Client: The target is Putative DNA damage response protein, from Fungi. Numbering runs sequentially along each chain.
Target sequence: MSALTNPVNWILAAVLGYISYNFFAAAAAPELPPPRPKLPALVFKEYTPKELTEFDGRTDDTRILIAVQGKIFDVTRGRNFYGPGGPYGNFAGRDASRGLAKNSFDSEMLVPVDGPIDKLEDLTDDEKEALSDWAMHFEGKYQHVGTLVENKN
Starting nanobody sequence: QVQLQESGGGLVQPGGSLRLSCTASESLSSILIMGWYRQISGKERELVARIATKNGGTDYSDSVKGRFTITRDNTKNTVYLQMNSLKRGDTAVYYCNAIFFRSSSLQSIWGQGTQVTVSS

Predicted structure:
Amino acid sequence: MSALTNPVNWILAAVLGYISYNFFAAAAAPELPPPRPKLPALVFKEYTPKELTEFDGRTDDTRILIAVQGKIFDVTRGRNFYGPGGPYGNFAGRDASRGLAKNSFDSEMLVPVDGPIDKLEDLTDDEKEALSDWAMHFEGKYQHVGTLVENKN
Amino acid sequence: QVQLQESGGGLVQPGGSLRLSCTASESLSSILIMGWYRQISGKERELVARIATKNGGTDYSDSVKGRFTITRDNTKNTVYLQMNSLKRGDTAVYYCNAIFFRSSSLQSIWGQGTQVTVSS
Repeated sequence: MSALTNPVNWILAAVLGYISYNFFAAAAAPELPPPRPKLPALVFKEYTPKELTEFDGRTDDTRILIAVQGKIFDVTRGRNFYGPGGPYGNFAGRDASRGLAKNSFDSEMLVPVDGPIDKLEDLTDDEKEALSDWAMHFEGKYQHVGTLVENKN
Repeated sequence: QVQLQESGGGLVQPGGSLRLSCTASESLSSILIMGWYRQISGKERELVARIATKNGGTDYSDSVKGRFTITRDNTKNTVYLQMNSLKRGDTAVYYCNAIFFRSSSLQSIWGQGTQVTVSS
């Protein structure tokens, strides 16, 4: 029996032709972005500023954590804003409170990670309100995964 | 809704200058960041320059530092990109972007883009 007389082979050829046609037709459609890798769940804990720096989203396997008003949020799903190349990427793994309050990406908005936590004592009432709006944004959208505590000497 | 109106693109010779404008439909005080991105044919969209609209702080990609200047005019709700010493590699579609807070949600909007072509 040759392969050309088997009706199953003709069905398989038709299926392959149909699949090939749909593949070329689908090439004109926008591709969906690839799914992001799943990351392990974080346990709620205290973080020092030094420990926080390790969560800067440098790779797809690294979470992005940001501290706001002493609370730490997992903003990994917001990589377009907070990841490398994003408009707030300089805050990844850092206390963003001052920069968000003042709407600034200057390096002076970030206190040294080996020093004390920024007390934010100089914020105006308008800047405090802006920071509170940001905190509400993070509370509403991102998981609260910890608190910022002072470095241990 | 915030809307962005871009203008100022065109054809220019190498070494020439262009100024792009992007006017927001709302006061710049209600916008956190405005900026310019570009898409060179066959590449992903990349940052060119951005400005924090409240305090005027700026940030530039390395490829345009010293040649491009981003500025704002709060009275006109407009951000400008002055592009000097243009090179053939600056040929791209340039997009204005605004980032702002709406209903406790961070939003990002884009202009429709304007073509800049550097060619002799």
When we speak of an effect on binding, we mean a computer's prediction, and the structures are computed too; nothing here is measured. The first mutant is G57R + F101V + S104G + L106R. In the nanobody's CDR2, Gly57 only grazes the target's Phe105. The rest are in CDR3: Phe101 lies on the target's Trp134 and His137, Ser104 makes a backbone hydrogen bond to His137, and Leu106 sits against Phe81, Tyr88 and Trp134. What happens?

Consultant: The combination is computed to be unfavorable, so the starting design remains the best design so far. The mutant's pose is too uncertain to read new contacts from. One likely factor is Arg106, which brings a charge to a greasy, aromatic patch of the target.

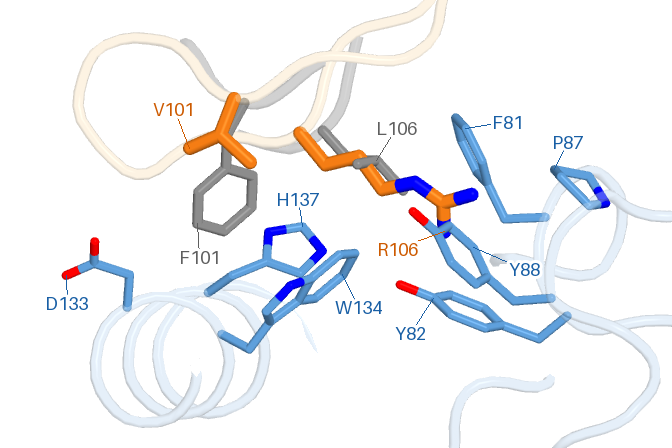
L106R and F101V near target residues Phe81, Tyr88, Trp134 and His137, with the variant laid onto the earlier pose; old side chains are gray, new ones orange and the target blue. Here and below, any dashes link polar atoms that lie close in one sampled model; only those that persist from model to model count as bonds in the text.

Client: Next is T53A + G57D + S104Q + L106I. The binder's Thr53 lightly touches the target's Asn103, and Gly57 lightly touches Phe105. Ser104 has its backbone bond to His137, and Leu106 its greasy contacts. Does a gentler change at 106 help?

Consultant: This mutant is predicted to bind much more weakly, and the starting design stays in place. No reliable new contacts can be given. Isoleucine is as greasy as leucine, so loss of greasiness at 106 can't be the explanation, and the contacts don't single out another.

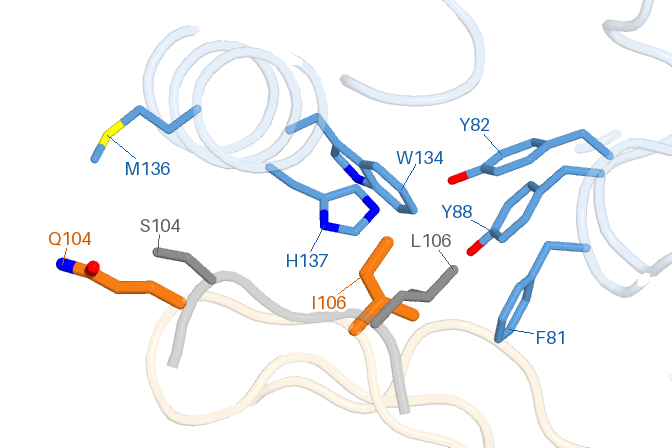
L106I and S104Q, laid onto the earlier pose, near target residues Phe81, Tyr88, Trp134 and His137.

Client: Then R50N + A52T + S105H + L106Q. In CDR2, the binder's Arg50 hydrogen-bonds to the backbone of the target's Pro87 and lies on Pro87 and Phe105, while Ala52 rests on Asn103 and Phe105. Ser105 just reaches His137, and Leu106 is in its usual greasy spot.

Consultant: Predicted affinity is far lower, so nothing is carried forward. The model doesn't settle on a dependable arrangement. Perhaps Gln106 is too polar for its aromatic neighbors, though Arg50 is also lost and the two effects can't be separated.

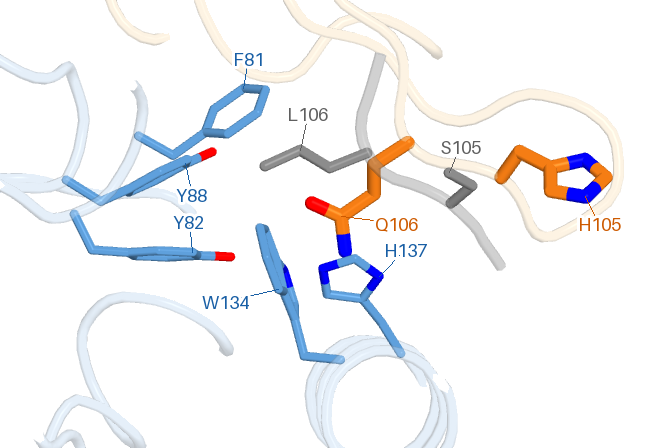
L106Q and S105H, laid onto the earlier pose, near target residues Phe81, Tyr88, Trp134 and His137.

Client: What about L32A + A52Q + L106S? The binder's Leu32, in CDR1, makes a backbone hydrogen bond to the target's Asn103 and rests on Trp134. Ala52 touches Asn103 and Phe105, and Leu106 touches Phe81, Tyr88 and Trp134.

Consultant: Computed to be strongly unfavorable; the starting design still leads. Where the new side chains go is unclear. Ala32 and Ser106 are both much smaller than leucine, which probably leaves Trp134 with less greasy cover.

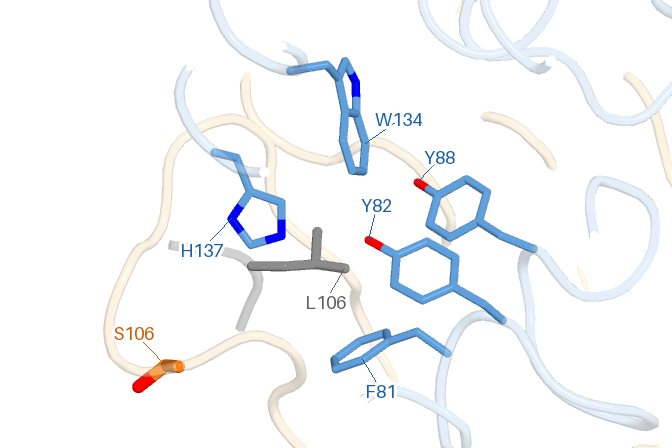
L106S, laid onto the earlier pose, near target residues Phe81, Tyr88, Trp134 and His137.

Client: Now I31P + L32I + S105N. The binder's Ile31 has no steady contact with the target. Leu32 has its backbone bond to Asn103 and its contact with Trp134, and Ser105 only brushes His137.

Consultant: The mutant is predicted to bind far more weakly than the starting design, which is kept. Its contacts can't be trusted. Proline stiffens the backbone, and here it sits beside a residue whose backbone bonds to the target, so it may disturb that bond.

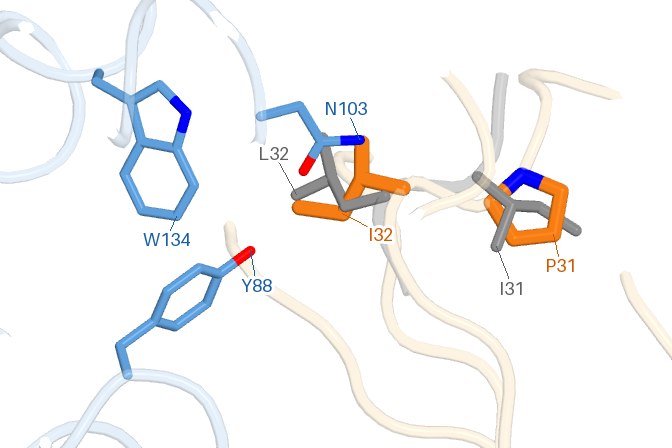
L32I and I31P, laid onto the earlier pose, near target residues Tyr88, Asn103 and Trp134.

Client: The next mutant is L32T + R50S + A52F. It alters the binder's Leu32 at Asn103 and Trp134, Arg50 at Pro87 and Phe105, and Ala52 at Asn103 and Phe105.

Consultant: Again predicted affinity is much lower, and the best design so far is unchanged. The predicted pose is too shaky to interpret. Ser50 is short and uncharged, so it likely can't replace Arg50's reach, but the other two changes may matter as much.

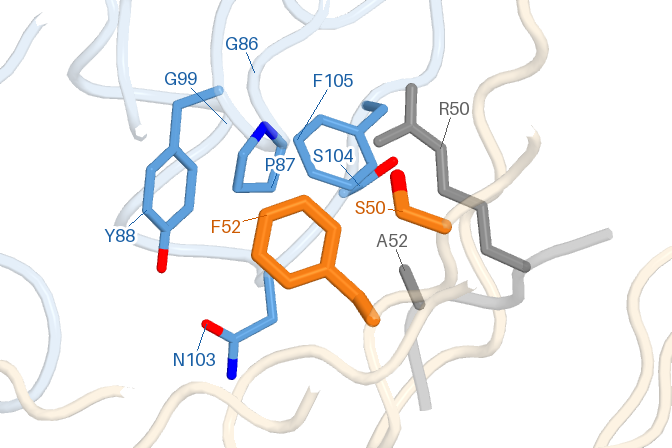
A52F and R50S near target residues Pro87, Tyr88, Asn103 and Phe105.

Client: And I33W + R50A + N55Q + S108V? The binder's Ile33 lies on the target's Tyr88 and Phe105. Arg50 bonds to the backbone of Pro87, Asn55 bonds to the backbone of Lys102 and Asn103, and Ser108 sits on Phe81.

Consultant: This one is computed to be highly unfavorable, and the starting design holds its place. No new contact can be assigned with confidence. Alanine can't make the side-chain hydrogen bond that Arg50 makes, which plausibly contributes.

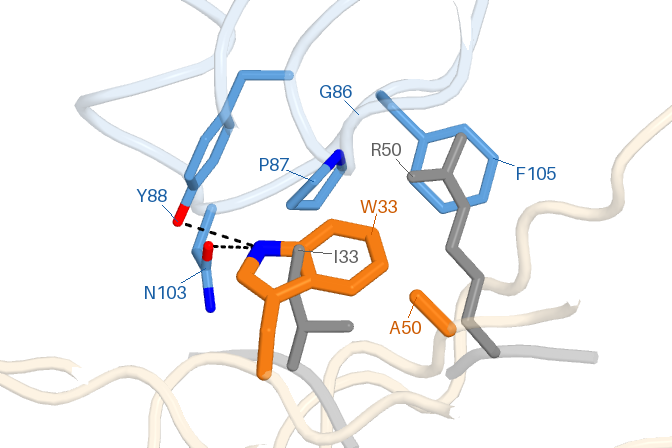
I33W and R50A near target residues Pro87, Tyr88, Asn103 and Phe105.

Client: Consider I33L + R50Q + F101T: the binder's Ile33 at Tyr88 and Phe105, Arg50 at Pro87 and Phe105, and Phe101 at Trp134 and His137.

Consultant: Predicted binding is far weaker, so the starting design goes forward untouched. The new contacts remain unknown. Thr101 is small and not aromatic, and probably covers Trp134 less well than phenylalanine, although the blame can't be divided among the three.

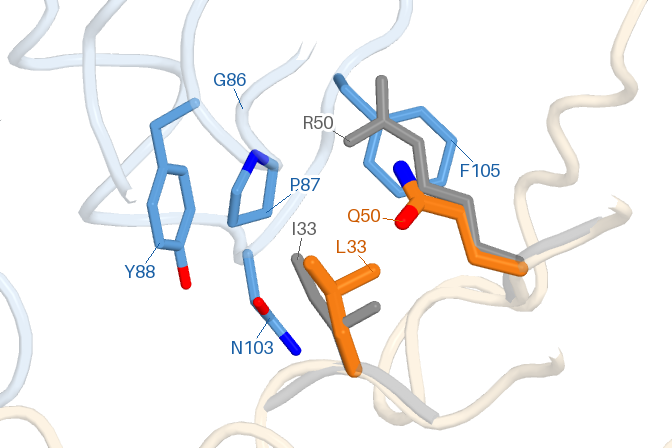
I33L and R50Q, laid onto the earlier pose, near target residues Pro87, Tyr88, Asn103 and Phe105.

Client: Next, L28I + A52S + G57S. The binder's Leu28 has no steady contact, Ala52 rests on the target's Asn103 and Phe105, and Gly57 grazes Phe105.

Consultant: The mutant is predicted to bind more tightly than the starting design, and all three changes are carried forward. Ser52 now hydrogen-bonds to Asn103, both to its backbone and to its side chain. Ser57 rests on Ser104 and hydrogen-bonds to the backbone of Phe105 and to Asp106. Ile28 still touches nothing steadily. The likely gain is from small hydroxyl side chains meeting a polar loop, but the two serines aren't tested apart.

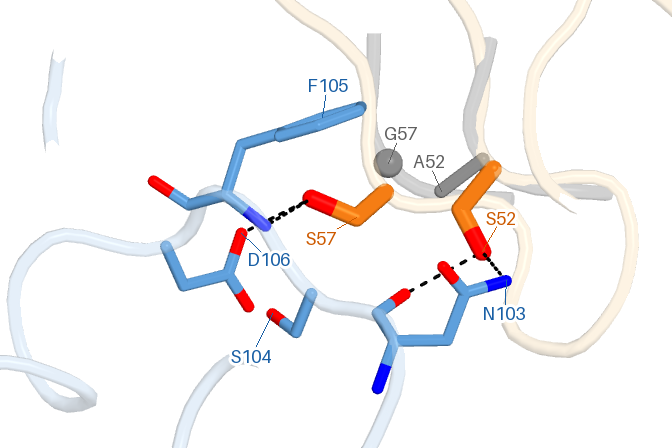
A52S and G57S near target residues Asn103, Ser104, Phe105 and Asp106.

Client: On that design, try I99N + F101M + S105D + S108E. The binder's Ile99 touches the target's Phe81, Pro87 and Tyr88, and Phe101 touches Trp134 and His137. Ser105 barely meets His137, and Ser108 sits on Phe81.

Consultant: Computed to be favorable, so these four join the best design so far. Asp105 forms a salt bridge with Lys141, and Glu108 hydrogen-bonds to Asn80 while staying on Phe81. Met101 keeps both of its predecessor's partners; Asn99 keeps only Pro87. Elsewhere, the binder's Tyr37 gains a bond to the backbone of Gly85. The opposite charges of Asp105 and Lys141 offer a plausible reason, though no single change can claim the gain.

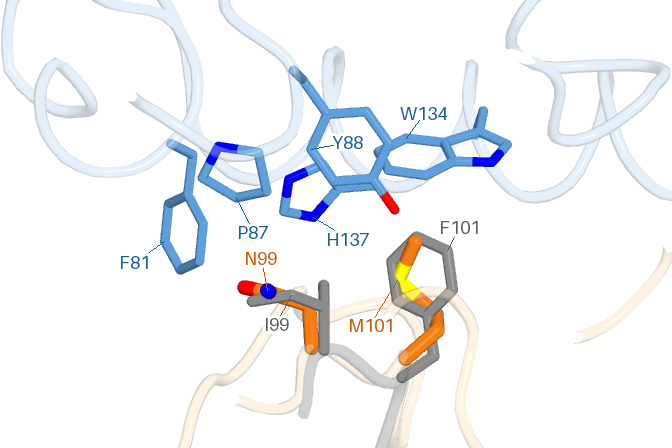
I99N and F101M near target residues Phe81, Pro87, Tyr88, Trp134 and His137.

Client: Now S52A + M101F + S104G, which puts two starting residues back. The binder's Ser52 hydrogen-bonds to Asn103, Met101 lies on Trp134 and His137, and Ser104 has its backbone bond to His137.

Consultant: Predicted affinity is lower, and the changes are dropped. Ala52 touches Asn103 and Phe105 but has no hydroxyl to bond with, a probable cost. Phe101 meets the same residues as Met101, while Gly104 now only skims His137.

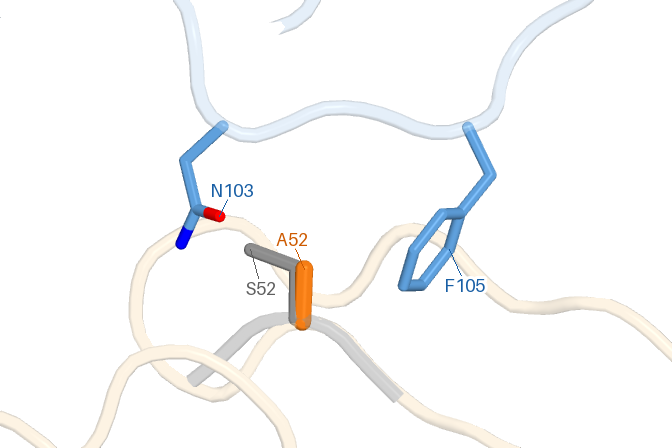
S52A near target residues Asn103 and Phe105.

Client: What of S57K + S104D + L106V + E108F? The binder's Ser57 bonds to the target's Phe105 and Asp106, and Ser104 to His137. Leu106 lies among Phe81, Tyr88, Trp134 and His137, and Glu108 bonds to Asn80.

Consultant: It is predicted to bind much more weakly, leaving the best design so far as it was. The pose gives no firm contacts. Phe108 can't make a side-chain hydrogen bond to Asn80 as Glu108 does, one possible loss among several.

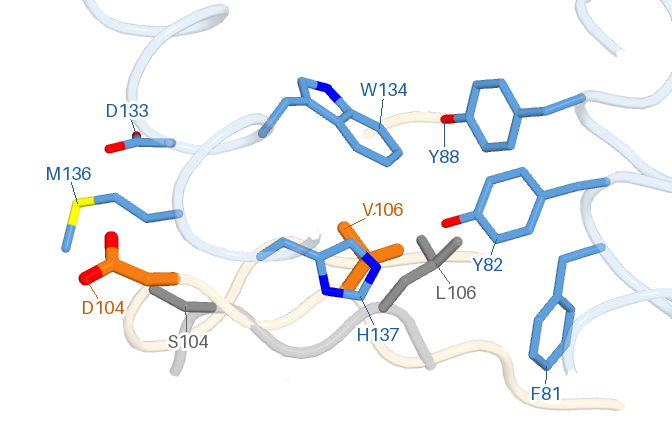
L106V and S104D near target residues Phe81, Tyr88, Trp134 and His137.

Client: Then L32Y + I33F + S57R. The binder's Leu32 meets Asn103 and Trp134, Ile33 meets Pro87, Tyr88 and Phe105, and Ser57 bonds to Phe105 and Asp106.

Consultant: Strongly unfavorable, by the computation, so none is kept. Yet Arg57 gains a salt bridge with Asp106, and Tyr32 retains Leu32's contacts. Phe33 shifts to Asn103 and Phe105. The binder's Tyr37 and Arg50 lose their bonds to the backbone of Gly85 and Gly86, so the new charge pair probably doesn't repay what goes missing elsewhere.

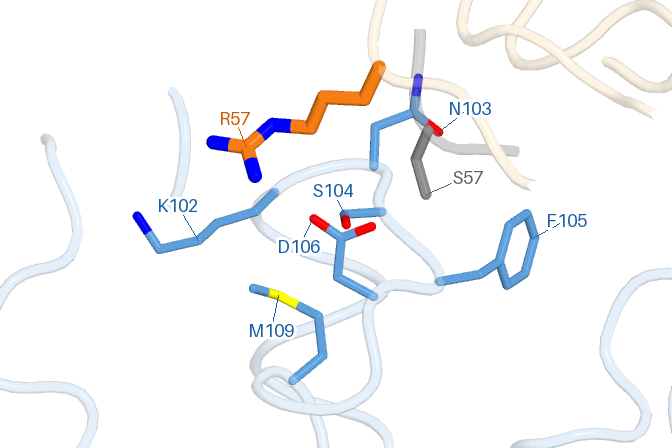
S57R near target residues Asn103, Ser104, Phe105 and Asp106.

Client: And I33F + S52T + T58M? The binder's Ile33 covers Pro87, Tyr88 and Phe105, Ser52 bonds to Asn103, and Thr58 just touches Phe105.

Consultant: Predicted affinity falls a long way, and the earlier design is retained. Phe33 keeps the same partners. Thr52 still bonds to Asn103's backbone but not its side chain, and Met58 has no steady contact. Bonds from Tyr37, Arg50 and Glu108 also disappear. Phenylalanine's larger size may force some of this, but the contacts don't prove it.

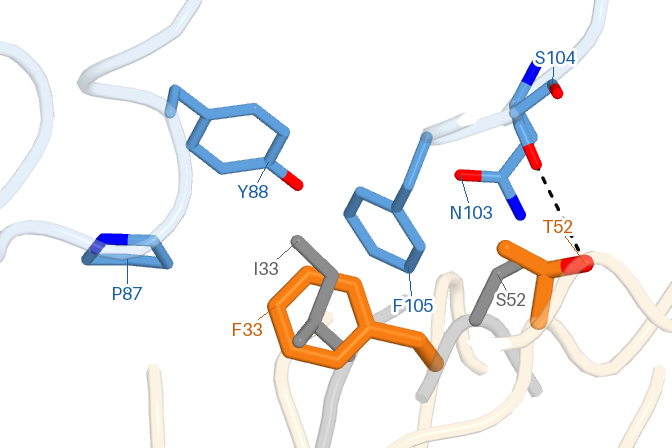
I33F and S52T near target residues Pro87, Tyr88, Asn103 and Phe105.

Client: Next comes N55I + S57R + D105N. The binder's Asn55 now only skims Lys102, Asn103 and Ser104; Ser57 bonds to Phe105 and Asp106, and Asp105 pairs with Lys141.

Consultant: The mutant is computed to be unfavorable, so the changes are not adopted. Arg57 again pairs with Asp106, and Ile55 rests on Ser104. Asn105, having no charge, loses the salt bridge to Lys141, which likely hurts.

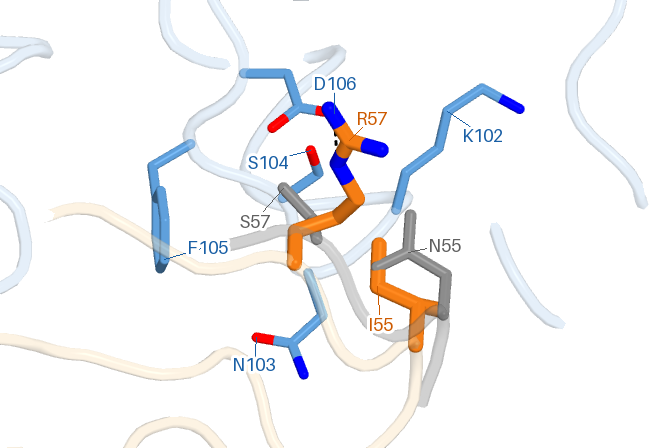
S57R and N55I near target residues Lys102, Asn103, Ser104, Phe105 and Asp106.

Client: Last, I33W + S52H + S57L + L106M. These replace the binder's Ile33 at Pro87, Tyr88 and Phe105, Ser52 at Asn103, Ser57 at Phe105 and Asp106, and Leu106 at Phe81, Tyr88, Trp134 and His137.

Consultant: Predicted binding is much weaker, and the best design so far stands. The new contacts can't be resolved. Leu57 can't hydrogen-bond through its side chain as Ser57 does, which may be part of the cost.

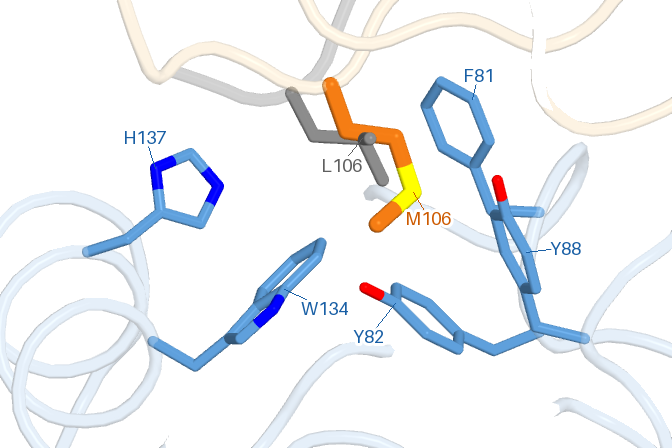
L106M near target residues Phe81, Tyr88, Trp134 and His137.

Client: Which design is best overall?

Consultant: The one carrying L28I + A52S + G57S + I99N + F101M + S105D + S108E. Its predicted affinity is far higher than the starting design's, and its modelled interface is moderately confident.
Final nanobody sequence: QVQLQESGGGLVQPGGSLRLSCTASESISSILIMGWYRQISGKERELVARISTKNGSTDYSDSVKGRFTITRDNTKNTVYLQMNSLKRGDTAVYYCNANFMRSSDLQEIWGQGTQVTVSS

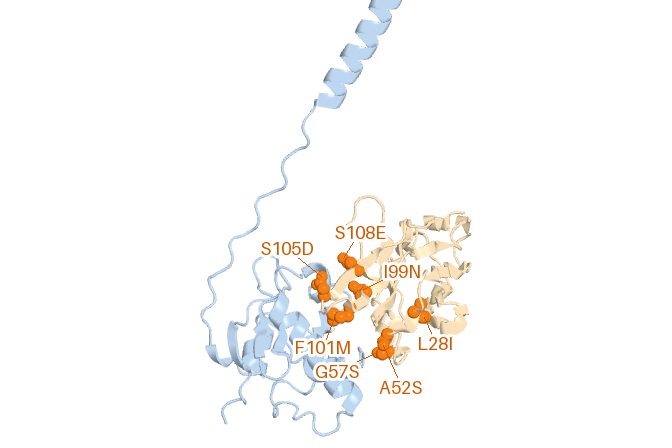
The whole final complex, with the target pale blue, the binder pale orange and the side chains that differ from the start as orange spheres.

Client: What does this target want from a binder?

Consultant: The predictions favor a greasy center with polar contacts around it. Leu106 is the center, against Phe81, Tyr88, Trp134 and His137; every substitute there, greasy or polar, comes in a losing mutant. Leu32 and Ile33 also do best unchanged, even against other greasy residues. Arg50 should stay, since its shorter or uncharged replacements all accompany large predicted losses.

Around that center, small serines suit positions 52 and 57, facing Asn103 and the loop through Asp106. Larger side chains fare worse at both, and a salt bridge from Arg57 doesn't rescue its mutants. Ser104 is best left alone. An acid at 105 suits Lys141, and Glu108 can reach Asn80. Met101 and Asn99 arrive with those acids, so their own worth is unsettled.

What to avoid is charge or lost bulk at 106, a shortened residue at 50, and bulk at 52. Because every mutant combines changes, each of these lessons is a likelihood, not an isolated effect.